Engineer: A loop leucine stands out at this site, with several binder side chains gathered around it. The target is an Ecp2 effector protein-like domain-containing protein from Dikarya fungi.

Target sequence: MLASVNAAPTTPNRSILKSVNDCGDSSFVGQTNGGSPLISDCQIIQKNIAGGGTWTTGSGSQRQLVQFGTCALGVTVENGLAKVGNQDIIDLINSSIQMFGSGGRVAAKGTMPCQGALGGTSTVDWAIYTN

Starting 79-residue minibinder: QSRSAAAAIINRLMRATERAIRAGNFRRAMIYLEILVEVYNRYFDDEEALDRILRRFRRLFRRNRRRANFDFDDFDFDQ

This is the structural model for those sequences.
């Protein structure tokens, strides 16, 4: 039957860049203000996850996926079990900075369709906010 | 609260999920899987291992969905 869950940690090969795209096109709403994350911290997130990854999250309350310093990105899944890839997060950060960056700070939110872990599409609400 | 206690809960959920799928109770199976993912995400950080578990359940869902046709419209497979 199914194997038991093992608690052993795994470390990805950090010498190889890997892009995982699990989501389609997002809407964008700007939220930048004087208390918003530093752009530099959000860009460190991008560097930290460049080696690959996907996050699977169930519907319910917001889950923080990534953070560094002042910057965090979290998701709220509207239905099912959504997958969000590292490149989706990198792209959201890039677009949010370009659209809404001000005074060295950025915050934004939006909604995007993402691949369901069991197939189909899950709707994901995301936000970049102060950590 | 311990990783070994969480692993035991997850293993029970995996067995319950499989039984629910084989019985055609796909709504119950999805409830169990969402709880499983929540517990996993709280206590572990190996997303590749979780992805492997979920791919295995995706295959099990596909295999069993032909048996229970009138409940399939509630599951978001291949949307």
């Amino acid at each position: 039957m199914l194997a038991s869950v093992n608690a052993a940690p795994t470390t990805p090969n950090r010498s190889i860049l890997k892009s995982v795209n699990d989501c389609g096109d997002s809407s964008f709403v700007g939220q930048t203000n004087g208390g918003s994350p530093l752009i530099s911290d959000c860009q460190i997130i991008q560097k930290n996850i460049a080696g690959g990854g996907t996050w699977t999250t169930g519907s319910g309350s917001q889950r923080q996926l990534v953070q560094f310093g002042t910057c965090a990105l979290g998701v709220t899944v509207e239905n099912g079990l959504a997958k969000v890839g590292n490149q989706d997060i990198i792209d959201l950060i890039n677009s949010s900075i370009q659209m809404f960056g001000s005074g060295g700070r950025v915050a934004a939110k939006g909604t995007m369709p993402c691949q369901g872990a069991l197939g189909g599409t899950s709707t994901v609400d995301w936000a970049i906010y102060t950590n | 609260q311990s990783r070994s206690a969480a692993a035991a809960i997850i293993n029970r959920l995996m067995r319950a999920t499989e039984r629910a799928i084989r019985a055609g109770n796909f709504r119950r199976a999805m409830i169990y899987l969402e709880i499983l993912v929540e517990v996993y995400n709280r206590y572990f950080d190996d997303e590749e291992a979780l992805d492997r578990i979920l791919r295995r359940f995706r295959r099990l869902f596909r295999r069993n969905r032909r048996r229970a046709n009138f409940d399939f419209d509630d599951f978001d497979f291949d949307q």

Analyst: That is target Leu118, near target Leu81 and a strand carrying target Thr54, Trp55 and Thr56. All structures and binding effects here are computed, and only experiments could confirm them.

Engineer: Binder Glu34 hydrogen-bonds to target Ser59 and touches target Leu81, while binder Asp76 grazes the target's loops. Would isoleucine in place of Glu34 and proline in place of Asp76 strengthen the grip?

Analyst: Yes, predicted binding strengthens, making this the baseline. Ile34 gives up the hydrogen bond and rests on target Gly58 and Leu81, which plausibly suit a nonpolar neighbor. Pro76 makes only light contact but may stiffen its loop.

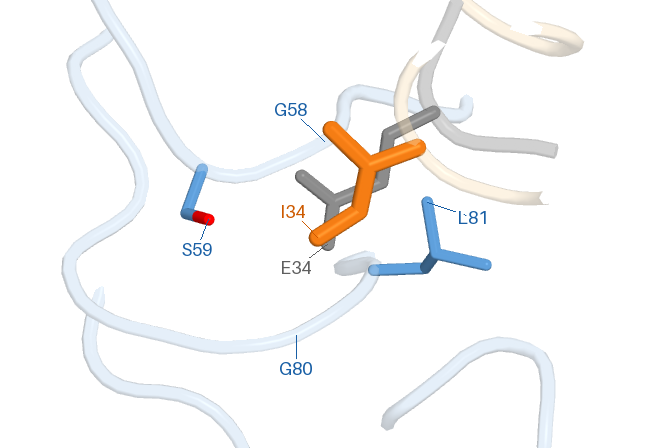
Isoleucine in place of Glu34 near target Gly58, Ser59 and Leu81, with the old side chain gray, the new orange and target residues blue. Only one of the repeated predictions is pictured each time, with dashes for its possible hydrogen bonds; only those that persist from model to model count as bonds in the text.

Engineer: Would isoleucine in place of Met30 and phenylalanine in place of Arg58 make the binder better? Both originals touch target Leu118, and Met30 also reaches target Leu81.

Analyst: Probably not; it looks far worse. Phe58 keeps its contact, but Ile30 has none that lasts, and binder Leu33 and Phe77 leave target Leu118. The cluster there seems to loosen.

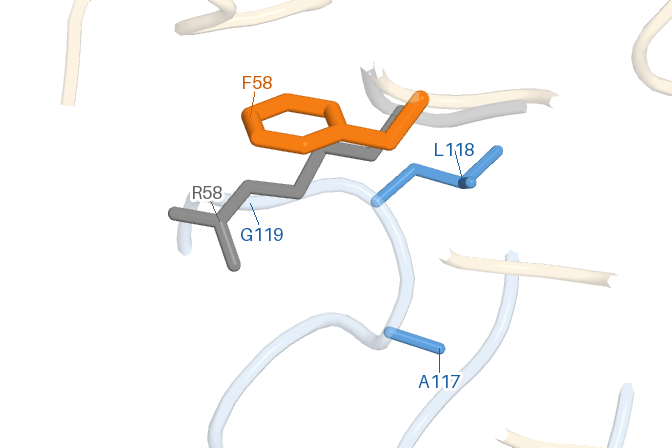
Phenylalanine in place of Arg58, near target Ala117, Leu118 and Gly119.

Engineer: Suppose we put leucine in place of Asp45, phenylalanine in place of Glu47, serine in place of Leu54 and leucine in place of Phe77. Asp45 has no steady contact; the others touch target Thr54 and Trp55, Thr56, and Leu118, respectively. Which way does binding move?

Analyst: Downward, most likely. Leu45, Phe47 and Leu77 all find contacts, but Ser54 only skims the target. Losing nonpolar bulk there may outweigh the gains.

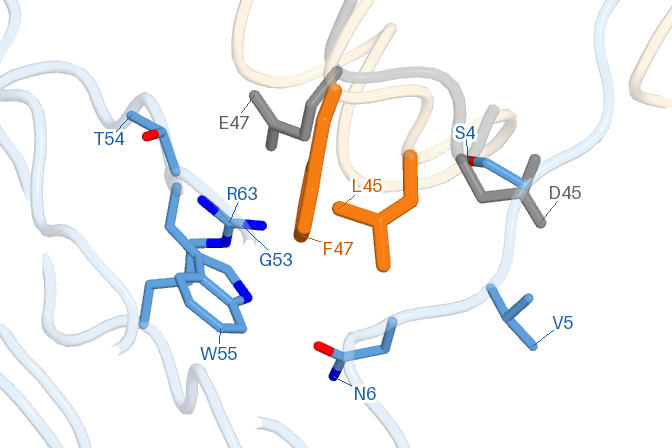
Phenylalanine in place of Glu47 and leucine in place of Asp45, near target Asn6, Thr54 and Trp55.

Engineer: Classify a design with asparagine in place of Met30, histidine in place of Ile34, tyrosine in place of Arg58 and asparagine in place of Phe77. Each original touches target Leu81 or Leu118, or both.

Analyst: Strongly affinity-reducing, by prediction. No reliable bound arrangement emerges, perhaps because polar groups replace so much of the leucines' greasy cover.

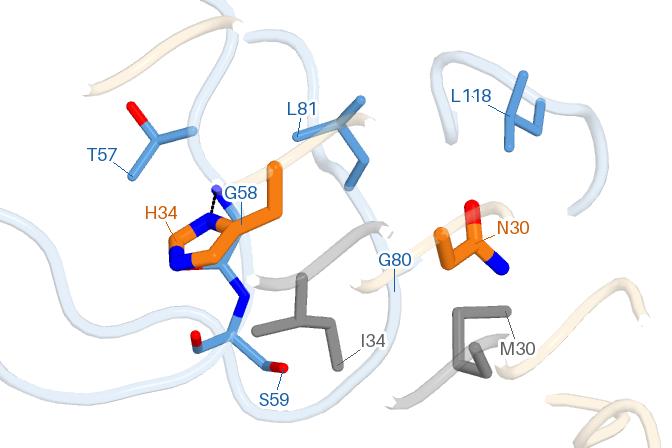
Histidine in place of Ile34 and asparagine in place of Met30, near target Gly58, Leu81 and Leu118.

Engineer: Take phenylalanine in place of Met30, tryptophan in place of Phe44, leucine in place of Asp45 and threonine in place of Arg58. Only Met30 and Arg58 hold the target, at its leucines. Say whether binding rises.

Analyst: It doesn't; predicted binding falls sharply. Phe30 covers both leucines, but Trp44 and Leu45 add little, and Thr58 seems too short for target Leu118. Binder Glu47 also leaves target Thr54 and Trp55.

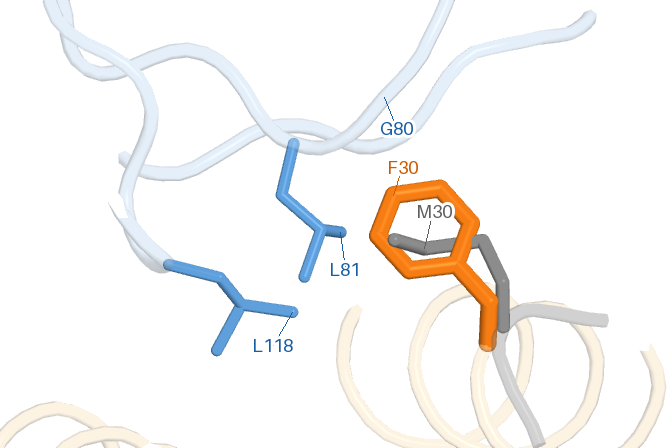
Phenylalanine in place of Met30, near target Gly80, Leu81 and Leu118.

Engineer: Binder Asn41 hydrogen-bonds to target Thr56's backbone and touches target Arg63. Is tryptophan in place of Asn41, with leucine in place of the noncontacting Asp45, a downgrade?

Analyst: Yes, a large predicted downgrade. Trp41 still touches target Arg63 but loses the hydrogen bond, possibly leaving the strand edge unsatisfied. Leu45 finds no partner.

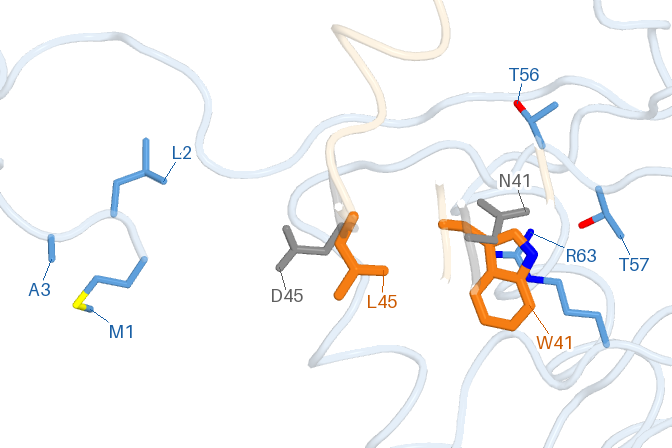
Tryptophan in place of Asn41 and leucine in place of Asp45, near target Thr56 and Arg63.

Engineer: Binder Val37 touches target Thr57 and Leu81, and binder Asp78 grazes target Leu118. Would tryptophan in place of Val37, leucine in place of the hydrogen-bonding Asn41 and serine in place of Asp78 tighten the grip?

Analyst: No, the modelled grip weakens greatly. Trp37 bonds to target Thr56's backbone, but Leu41 cannot, and Ser78 loses touch. Binder Ile34 and Glu47 shed contacts, suggesting the large ring crowds the interface.

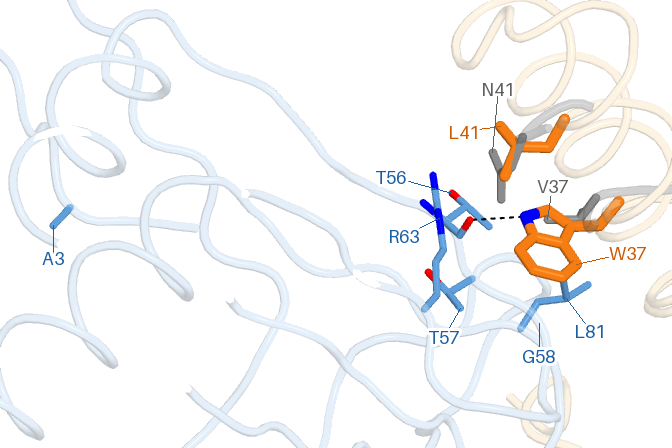
Tryptophan in place of Val37 and leucine in place of Asn41, near target Thr56, Thr57 and Leu81.

Engineer: Would phenylalanine in place of Tyr40, leucine in place of Phe75 and isoleucine in place of Phe77 improve the binder? Only Phe77 has a steady contact, with target Leu118.

Analyst: Probably, yes, and this becomes the baseline. Ile77 keeps that contact, Leu75 brushes target Asn79 and Phe40 stays off the target. Binder Asp74 gains a backbone hydrogen bond to target Asn79, so smaller side chains may let the tail settle.

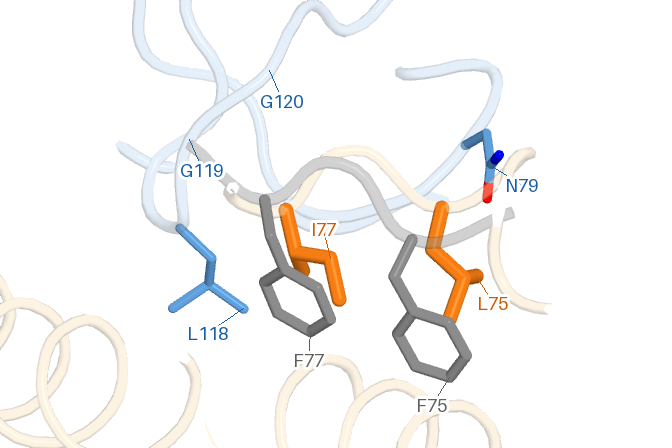
Isoleucine in place of Phe77 and leucine in place of Phe75, near target Asn79 and Leu118.

Engineer: Binder Leu75 brushes target Asn79, and binder Pro76 now rests on target Asn79 and Gly80. With phenylalanine in place of Leu75 and glycine in place of Pro76, where does binding go?

Analyst: Down, most likely. Both make only glancing contacts, and binder Asp74 loses its hydrogen bond. Glycine's flexibility or the restored ring could unsettle the tail.

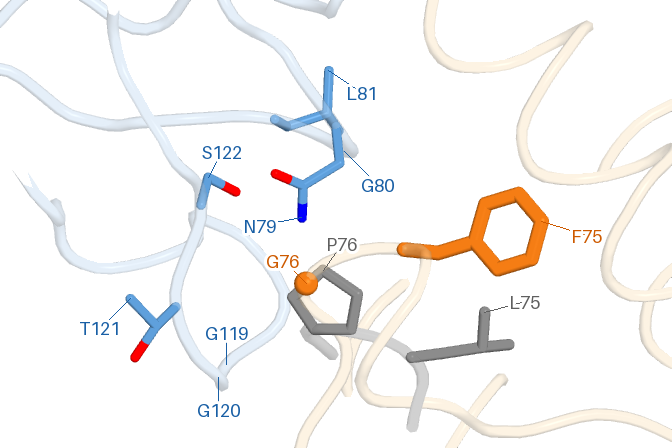
Glycine in place of Pro76 and phenylalanine in place of Leu75, near target Asn79 and Gly80.

Engineer: Binder Leu54 touches target Thr56 and Leu81, and binder Ile77 touches target Leu118. How would you classify phenylalanine in place of Leu54 with valine in place of Ile77?

Analyst: As markedly affinity-reducing in the prediction. The binder shifts, Phe54 trades target Thr56 for Ala117 and Leu118, and Val77 loses contact. The tail leaves target Asn79, perhaps levered away by the ring or poorly anchored by valine.

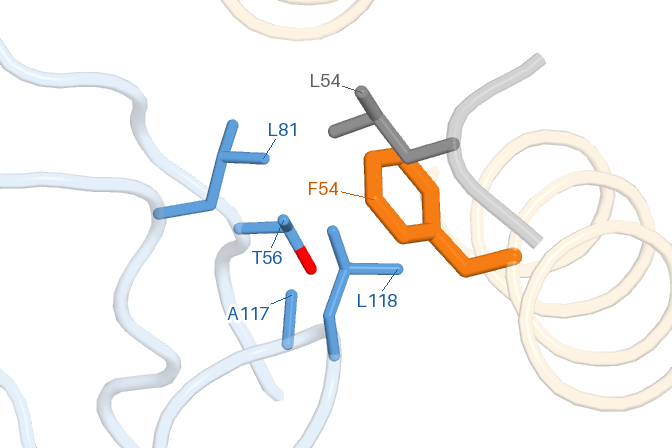
Phenylalanine in place of Leu54, near target Thr56, Leu81 and Leu118.

Engineer: Binder Asn41 bonds to target Thr56, and binder Asp78 now shares a backbone hydrogen bond with target Leu118. Does tyrosine in place of Asn41, with threonine in place of Asp78, raise binding?

Analyst: It doesn't; computed binding drops steeply. Tyr41 keeps its bond, but Thr78 does not, and binder Glu47 loses its own to target Thr56. Preserving one hydrogen bond apparently isn't enough.

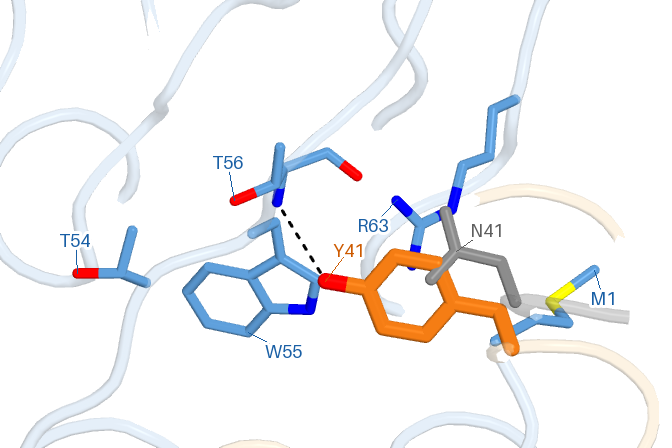
Tyrosine in place of Asn41, near target Trp55, Thr56 and Arg63.

Engineer: Binder Leu33 and Phe61 both lean on target Leu118. Is glutamine in place of Leu33, with valine in place of Phe61, a step down?

Analyst: Yes, a big one in the prediction, with no dependable docking. One side chain turns polar and the other shrinks, probably opening the leucine's enclosure.

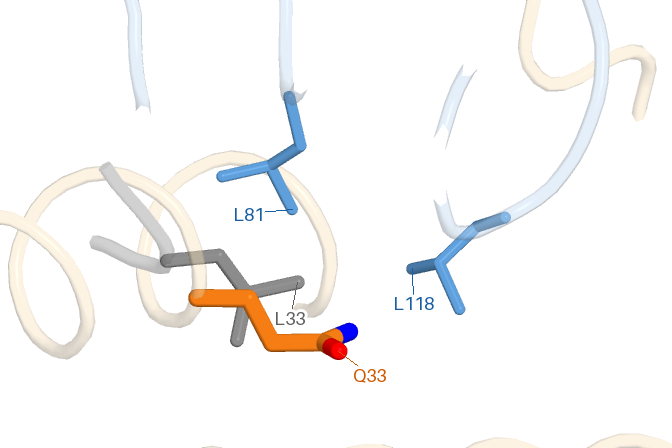
Glutamine in place of Leu33, near target Leu81 and Leu118.

Engineer: Binder Glu47 touches target Thr54 and Trp55 and bonds to target Thr56's backbone; binder Arg58 touches target Leu118. Would proline in place of Glu47 and serine in place of Arg58 strengthen the hold?

Analyst: No, the expected hold is much weaker. The binder repositions, and although Ser58 keeps contact, Pro47 merely grazes target Thr54. Proline lacks glutamate's reach and carboxylate, which may free this end.

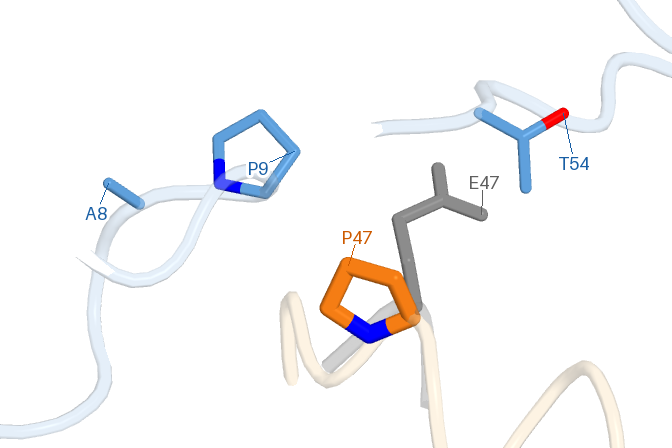
Proline in place of Glu47 near target Thr54, with the old binder overlaid on the new pose.

Engineer: Would valine in place of Ile34, glutamate in place of Asn41 and glutamate in place of Asp78 help? Ile34 covers target Gly58, Gly80 and Leu81; the others bond to target Thr56 and Leu118, respectively.

Analyst: Probably not; it looks much worse. Glu41 keeps its bond and adds a salt bridge to target Arg63, but binder Glu47 leaves the strand, possibly repelled. Val34 retains only target Gly58, and Glu78 loses the backbone bond.

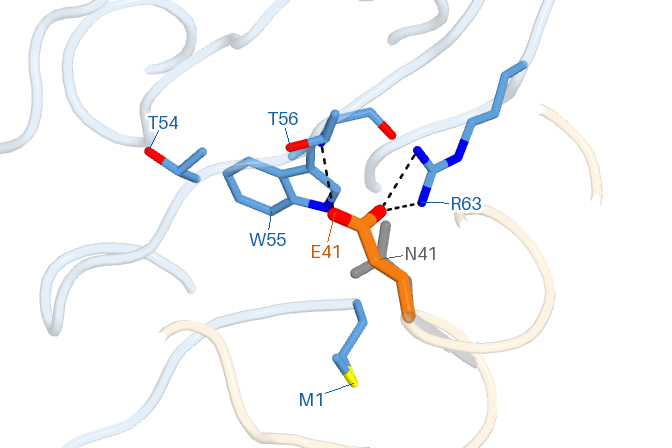
Glutamate in place of Asn41 near target Thr56 and Arg63, with the old binder overlaid on the new pose.

Engineer: Imagine threonine in place of Leu33, which touches target Leu118, and threonine in place of Pro76, which touches target Asn79 and Gly80. Which way would binding go?

Analyst: Far downward, most likely. Thr33 meets target Leu81 instead, Thr76 loses contact, and binder Asp78's backbone bond disappears. Both the leucine's cover and the tail's shape seem to suffer.

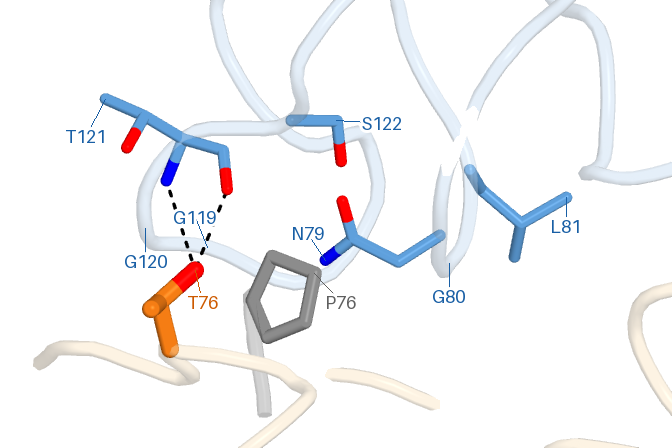
Threonine in place of Pro76, near target Asn79 and Gly80.

Engineer: Classify methionine in place of Gln1, arginine in place of Ala8, threonine in place of Ile31 and serine in place of Asp73. None of the originals steadily touches the target.

Analyst: Predicted to be affinity-enhancing, so it becomes the baseline. The replacements make no steady contact either, leaving the gain unexplained by the interface.

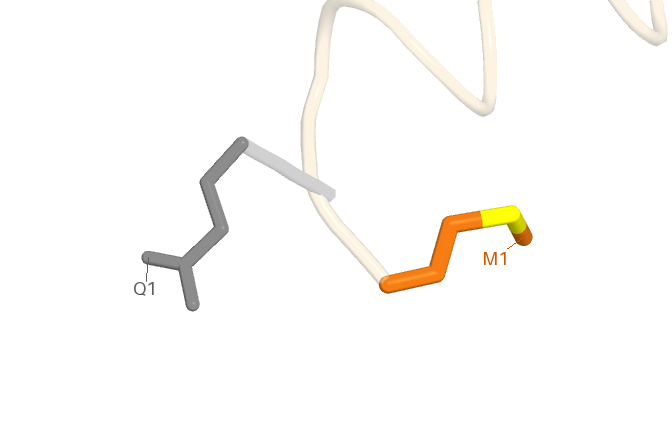
Methionine in place of Gln1, with the old binder overlaid on the new pose and no target residue close enough to draw.

Engineer: Which design comes out best overall?

Analyst: That one, which carries all three sets of retained substitutions. It is predicted to be far better than the start, with a confidently modelled interface.

Final sequence: MSRSAAARIINRLMRATERAIRAGNFRRAMTYLIILVEVFNRYFDDEEALDRILRRFRRLFRRNRRRANFDFSDLPIDQ

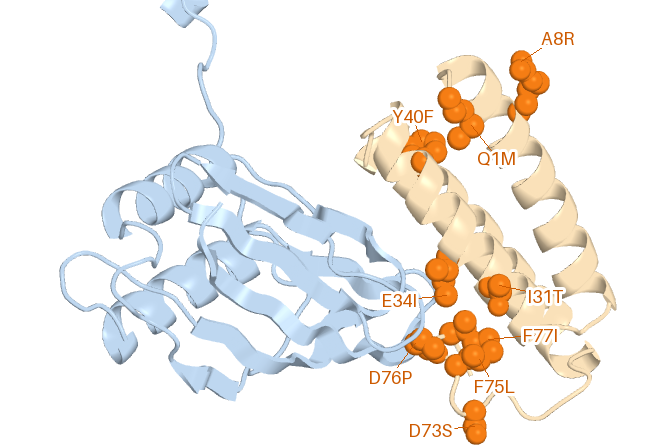
The final complex, with the target pale blue, the binder pale orange and side chains that differ from the start as orange spheres.

Engineer: What does this target want from a binder?

Analyst: Substitutions come in groups, so individual credit is uncertain. The predictions favor enclosing target Leu118 with binder Met30, Leu33, Phe61, Ile77 and the long side chain of Arg58, and covering target Leu81 with aliphatic Ile34, Val37 and Leu54. At target Thr56, they favor hydrogen bonds from compact Asn41 and longer Glu47. In the binder's tail, they favor Leu75 and rigid Pro76, with Asp74 and Asp78 making backbone hydrogen bonds. They disfavor designs with shorter or more polar side chains around the leucines, large rings at binder positions 37, 41 or 54, or extra contacts that cost the existing anchors.